# Exploring a minibinder interface, mutant by mutant

The target is trafficking protein particle complex subunit 2-like protein from Panagrolaimidae: MLLCISILAADQPPLYFRCIPCDASRENDLRLFVYSSLDVFDEKATSSRPDQELFLGSLFLNNKFKSYGYLTNTQIKFLAVIDATNPTLKEQDLRALFKKVHQGYSAAICNPFYELGTPIQSRALNALVDNRVD

The starting design is a 78-residue minibinder: SLLRTYDVEKKLLDDGIKDLKKEAKGKSKSTRKALDRYSKNADKKPKRLKKDVAFFDEPAEIVELFSNMYNNLASIVN

Modelled complex:
């Protein structure tokens, strides 16, 4: 079950963070887990990757959460966090999800009214989280 | 190829912006300034995406991106 999606540029607050409806404590846990996953993100990003693949695979796992990563050629990080106790999503589902996140991100930053480096407001990205609640 | 589609759409956007600037000559100063500001923002963003374009699924996604950029800029004038 997908719990949240986040989009980050290097050394900045998230450009995008959206989770399934939950209380403030669980949202804070998800935010902290995203930041913990970033350390592993940098390790995975420096390893060789075949065929210009942007998908990094799984990043970090604890008893509640599992994260997956995706790195654009413009050095933008995408993270998806799933419920580790109810793993309904397979790796191919995460690959397909990240392609859709990339499309939504590209559309959001290409809006001429969007100022680069600011938080992203996107109905398309929001729908990815809202429609993936299984 | 997706890169060929990208190059074509970038050219069409550049030409569309020139046409909007001609149309804006009959508009208020604030309209002309807004068009200048936001067309510069739109121009920067395709360069940042070119490295990732090969990972799009279909040329239509690229066409839609550029069409949406133009339509948003056109709304400043119209």
């Amino acid at each position: 079950m997908l719990l949240c999606i986040s989009i980050l540029a290097a050394d900045q607050p998230p450009l995008y963070f959206r989770c399934i409806p939950c209380d403030a404590s669980r949202e804070n846990d998800l935010r902290l887990f995203v930041y913990s996953s970033l350390d592993v993100f940098d390790e995975k990003a420096t390893s060789s990757r075949p065929d210009q693949e942007l998908f990094l695979g799984s990043l970090f796992l604890n008893n509640k959460f599992k994260s997956y990563g995706y790195l654009t050629n413009t050095q933008i990080k995408f993270l998806a966090v799933i419920d580790a106790t109810n793993p309904t999503l397979k790796e191919q589902d995460l690959r397909a999800l990240f392609k859709k996140v990339h499309q939504g991100y590209s559309a959001a930053i290409c809006n001429p009214f969007y100022e680069l480096g600011t938080p992203i407001q996107s109905r398309a990205l929001n729908a990815l989280v809202d429609n993936r609640v299984d | 190829s997706l890169l060929r589609t990208y190059d074509v759409e970038k050219k069409l956007l550049d030409d569309g912006i020139k046409d909007l600037k001609k149309e804006a000559k009959g508009k208020s100063k604030s309209t002309r300034k807004a068009l200048d500001r936001y067309s510069k923002n739109a121009d920067k963003k395709p360069k940042r995406l070119k490295k990732d374009v090969a990972f799009f699924d279909e040329p239509a996604e690229i066409v839609e991106l550029f069409s949406n950029m133009y339509n948003n800029l056109a709304s400043i004038v119209n």

The site spans a target helix (K99 to C110), the following loop (N111 to L116) and a neighbouring loop holding N73 and T74. The binder faces it with helices 2 and 3 and their connecting loop.

All structures and binding outcomes here are computed, not measured. Each mutant is made from, and compared with, the baseline: the best design so far.

## 1. What does E61Q + N72Y do?

Result: Predicted binding is weaker. On helix 3, E61 hydrogen-bonds to target Q103, while N72 rests against target P112 and F113. The mutant cannot be placed reliably, and the two substitutions' effects cannot be separated.

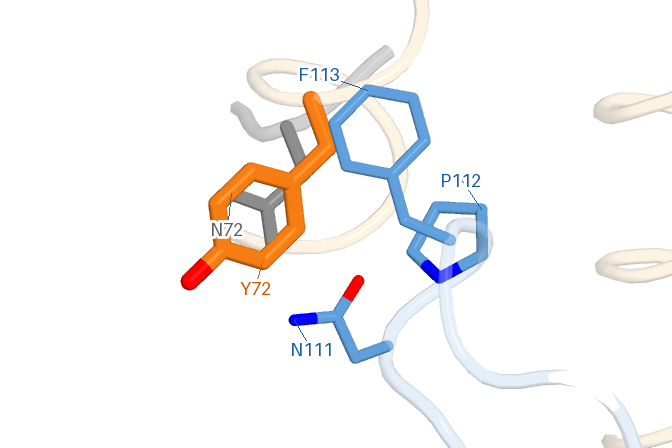
N72Y near target N111, P112 and F113, with the old side chain gray, the new one orange and target residues blue. In every panel, a dashed line is a polar contact in that particular model; the description keeps to bonds found in a majority of the models.

## 2. How does F56L + N72F fare?

Result: It is a far poorer predicted binder. Loop residue F56 originally touches target S106, but the mutant's placement is uncertain. Both mutants with a ring at 72 lose ground, which may reflect crowding, though neither isolates that substitution.

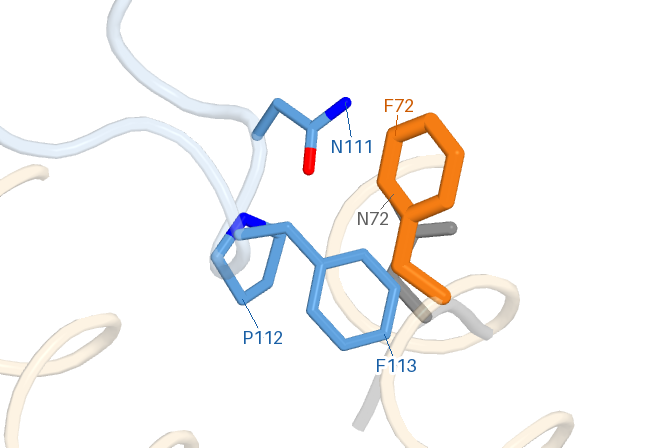
N72F beside target N111, P112 and F113.

## 3. What happens with D52T?

Result: Predicted binding is much weaker. D52, on helix 2, hydrogen-bonds to target H102 and the backbone of target N73. No dependable complex emerges, but neutral, branched threonine is plausibly a poor stand-in for the carboxylate.

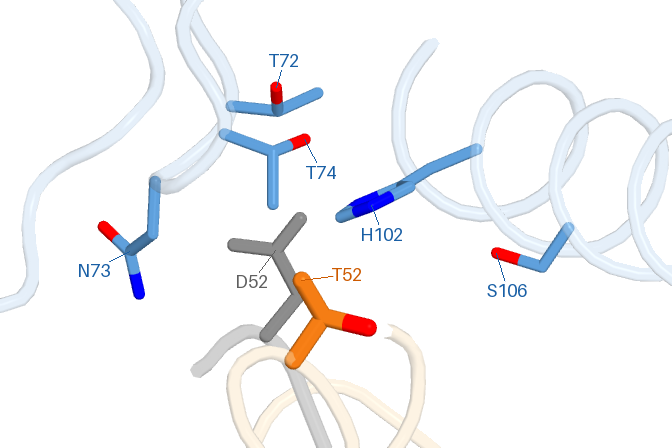
D52T among target N73, T74, H102 and S106.

## 4. What about Y38E?

Result: It underperforms badly in silico. Y38, on helix 2, lies against target P112 and F113. The mutant's contacts are uncertain, but a charge probably suits these nonpolar rings poorly.

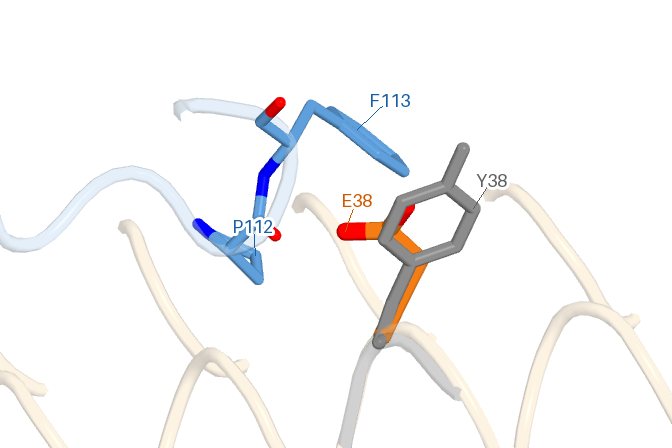
Y38E overlaid on the baseline pose, beside target P112 and F113.

## 5. How does I76Q compare?

Result: It is predicted to bind far worse. I76, on helix 3, contacts target F113. Although the mutant has no reliable placement, the outcome suggests this contact needs a hydrophobic side chain.

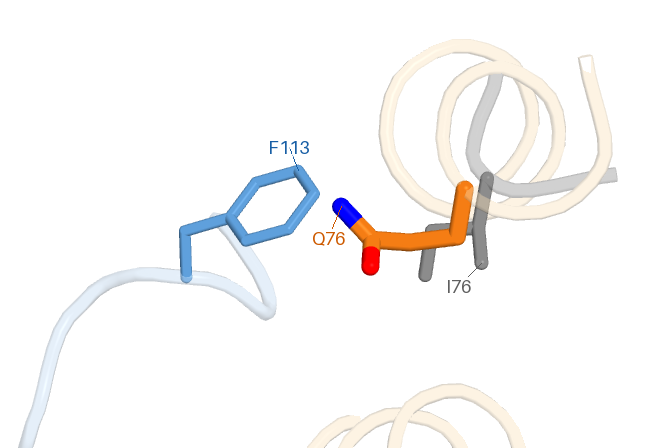
I76Q next to target F113.

## 6. What does N41I + D52L change?

Result: Predicted binding is far weaker, with no trustworthy arrangement of the chains. N41, on helix 2, only grazes target P112 and E115 beforehand. Leucine cannot make D52's side-chain hydrogen bonds, which fits the D52T outcome, but N41I may also contribute.

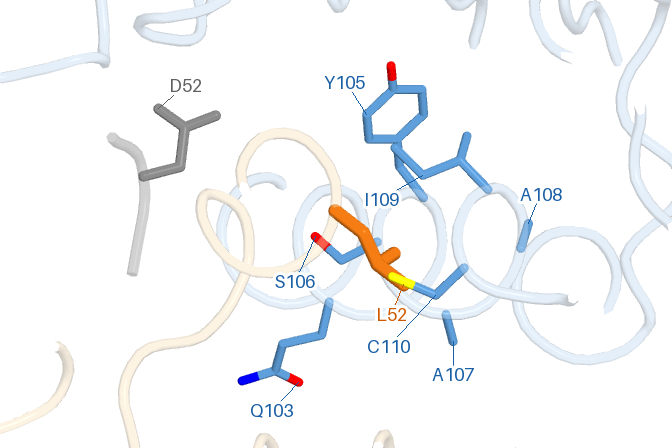
D52L overlaid on the baseline pose, with target Q103 and Y105 through C110.

## 7. Where does K51Q land?

Result: Predicted binding is about the same. This helix 2 position hydrogen-bonds to target N73 through its backbone, so glutamine keeps the link. It also meets target T74, while binder Y38 loses touch with target P112. The starting design remains the baseline.

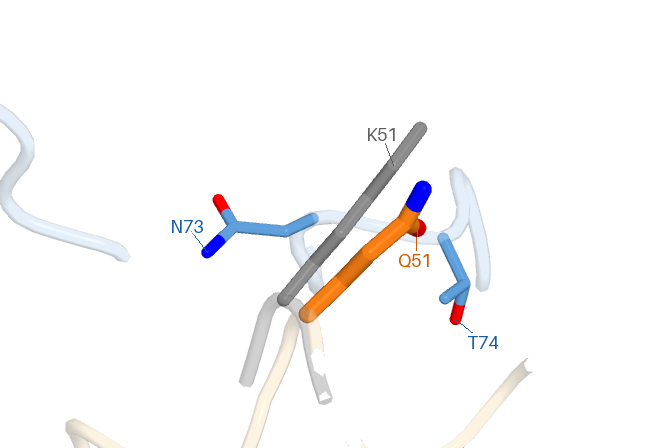
K51Q beside target N73 and T74.

## 8. How does K45Q fare?

Result: It is a better predicted binder. On helix 2, glutamine keeps lysine's packing against target I109, C110 and L116, but lacks its hydrogen bonds to the target backbone at I109, N111 and Y114. Binder N41 now touches target P112 and bonds to its backbone, while D52 loses its bond to target H102.

These mixed changes do not clearly explain the gain, though a neutral amide may be easier to bury than a charge. K45Q joins the baseline.

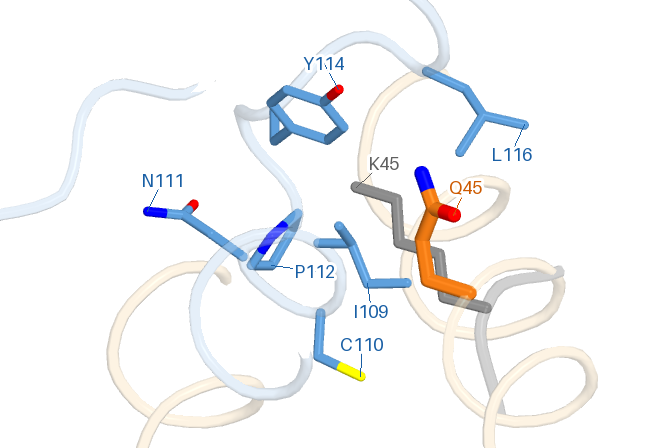
K45Q amid target I109, C110, N111, Y114 and L116.

## 9. What does L65H do?

Result: It is predicted to bind much worse. L65, on helix 3, sits against the small target residues S106 and A107. The mutant's geometry is unresolved, but a polar, rigid ring probably fits less well than an aliphatic chain.

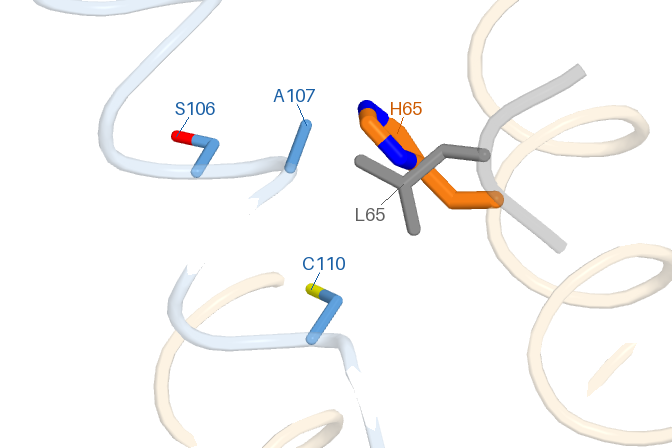
L65H facing target S106, A107 and C110.

## 10. What happens with F55V?

Result: Predicted binding is much stronger. At the end of helix 2, phenylalanine reaches target Q52 and L54. Valine instead nestles against target K99, H102 and Q103, and its backbone hydrogen-bonds to Q103.

The smaller side chain may seat the binder better on the target helix, even though binder D57 and E61 lose their bonds to Q103. The baseline becomes K45Q + F55V.

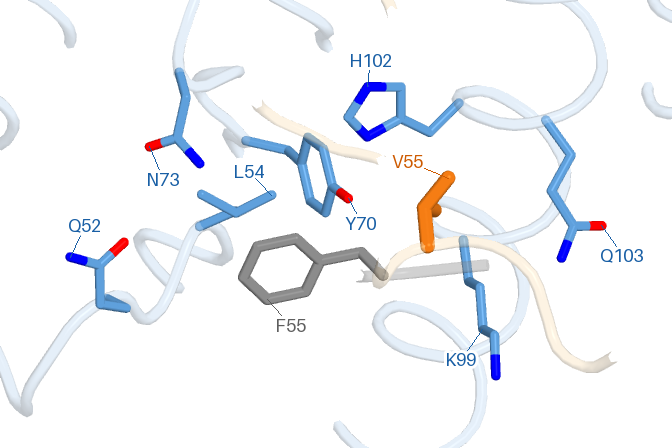
F55V with target Q52, L54, K99, H102 and Q103.

## 11. How does L73N compare?

Result: It is a much poorer predicted binder. L73, on helix 3, presses against target P112, whereas asparagine hardly reaches it. Binder Y38 also loses contact with that proline, which seems to need nonpolar cover.

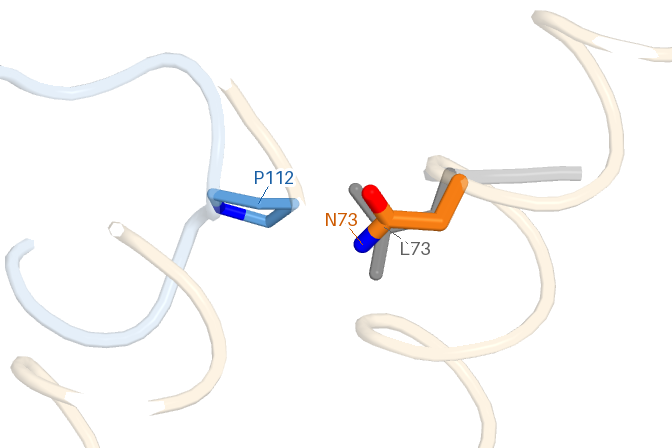
L73N next to target P112.

## 12. What about D57Q + L73I?

Result: It underperforms heavily in silico. Loop residue D57 forms a salt bridge with target K99, which neutral glutamine merely brushes. I73 still contacts target P112, but binder M69 no longer does. Either the lost charge pair or the altered packing could be responsible.

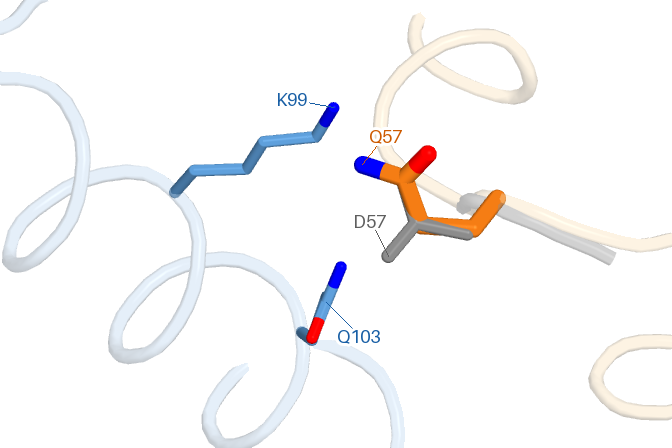
D57Q near target K99 and Q103.

## 13. What does E61Q + L65I change?

Result: It outperforms the baseline in silico. Q61 hydrogen-bonds to target Q103, which E61 scarcely contacts by this stage. I65 keeps leucine's contact with target A107 and adds C110.

Elsewhere, binder Q45 gains contact with target C110, R48 bonds to target T74, and D57 forms a salt bridge with target K100. Neither substitution can take sole credit, and both enter the baseline.

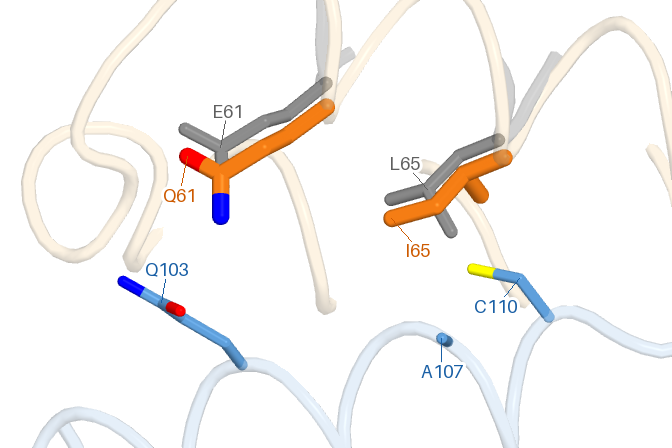
E61Q + L65I facing target Q103, A107 and C110.

## 14. Where does V55S land?

Result: It is predicted to bind worse. Serine keeps the backbone bond to target Q103 and the contact with H102, but gives up packing against K99 and Q103. Among other shifts, binder R48 and D52 lose bonds to the target backbone at T74 and N73. Serine may be too small and polar to fill valine's place.

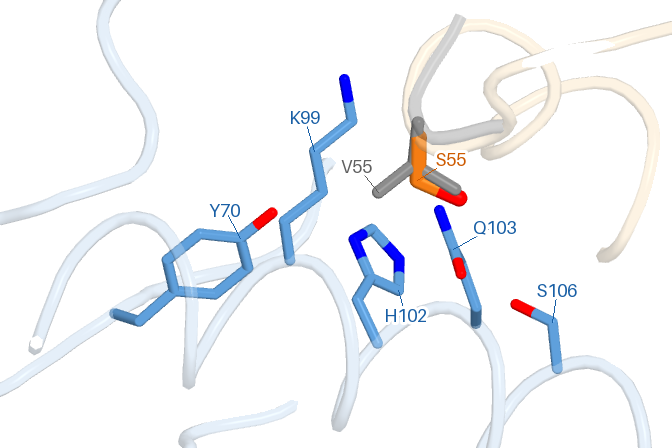
V55S among target K99, H102 and Q103.

## 15. What does R48E do?

Result: Predicted binding is essentially unchanged. On helix 2, arginine hydrogen-bonds to target T74 and touches I109 and L116. Glutamate bonds to target T74 and Y105 and still touches I109. The new contacts may offset the lost ones, and the baseline keeps R48.

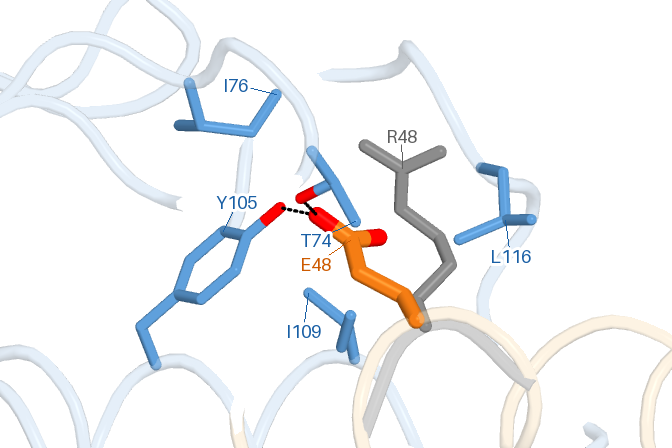
R48E with target T74, Y105, I109 and L116.

## 16. How does F56N fare?

Result: Predicted binding is far weaker. In this baseline, F56 leans on target Q103, which asparagine only skims. Binder N41 and R48 lose hydrogen bonds to target E115 and T74, despite new bonds elsewhere. The ring may help position the binder's loop and neighbouring helix.

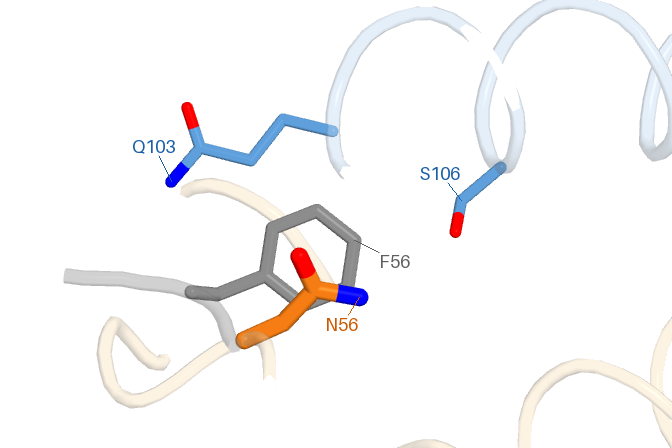
F56N beside target Q103 and S106.

## 17. What happens with Y38I?

Result: It performs about equally in silico. Isoleucine preserves the contacts with target P112 and F113, although binder R37 and N41 lose their links to target E115. Taken with Y38E, this suggests nonpolar bulk matters more than aromaticity. The baseline retains Y38.

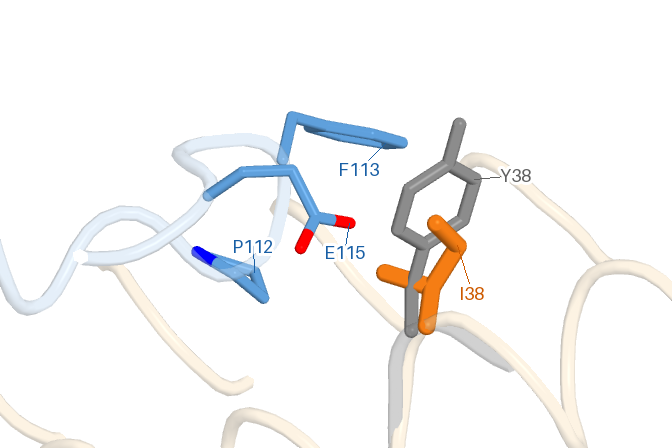
Y38I near target P112, F113 and E115.

## 18. How does Q45I + K51T compare?

Result: It is a far poorer predicted binder. In the current baseline, Q45 hydrogen-bonds to the target backbone at I109, N111 and Y114, as the original lysine does. Isoleucine cannot, and touches only target C110. T51 still meets target T74 but loses the backbone bond to N73. Losing the amide at 45 is a plausible cause, though it is not isolated.

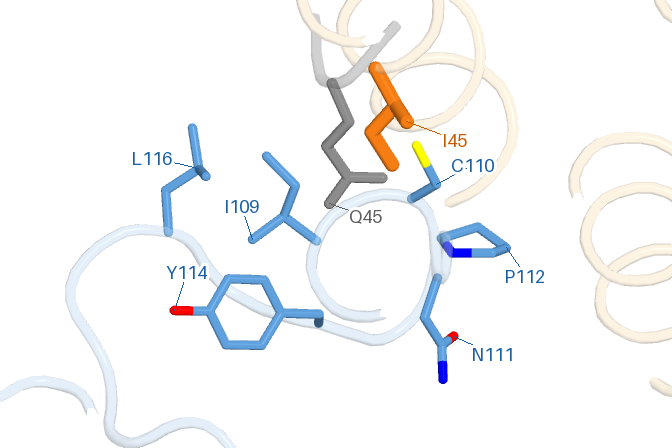
Q45I amid target I109, C110, N111, Y114 and L116.

## The best design and what the target wants

The best design carries K45Q + F55V + E61Q + L65I and is predicted to bind far better than the start, with a confidently modelled interface.

Its sequence is: SLLRTYDVEKKLLDDGIKDLKKEAKGKSKSTRKALDRYSKNADKQPKRLKKDVAVFDEPAQIVEIFSNMYNNLASIVN

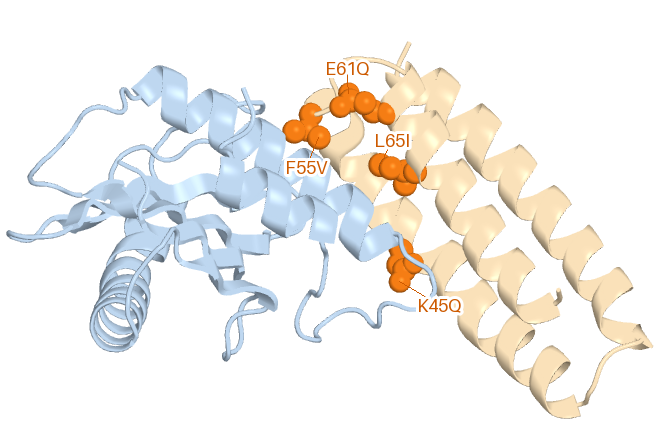
The final complex, with the target pale blue, the binder pale orange and the substituted side chains as orange spheres.

Around target P112 and F113, the predictions favor hydrophobic cover: tyrosine or isoleucine at binder position 38, leucine at 73 and isoleucine at 76. Along the target helix, they favor compact valine at 55, phenylalanine at 56 and, as a pair, glutamine at 61 with isoleucine at 65.

For polar contacts, they favor glutamine at 45 facing the target backbone, aspartate at 52 beside target N73 and H102, and probably aspartate at 57 opposite target K99 and K100. Positions 48 and 51 tolerate glutamate and glutamine, respectively.

The predictions argue against polar or charged replacements at the hydrophobic positions, against removing D52 and, less certainly, against an aromatic ring at 72.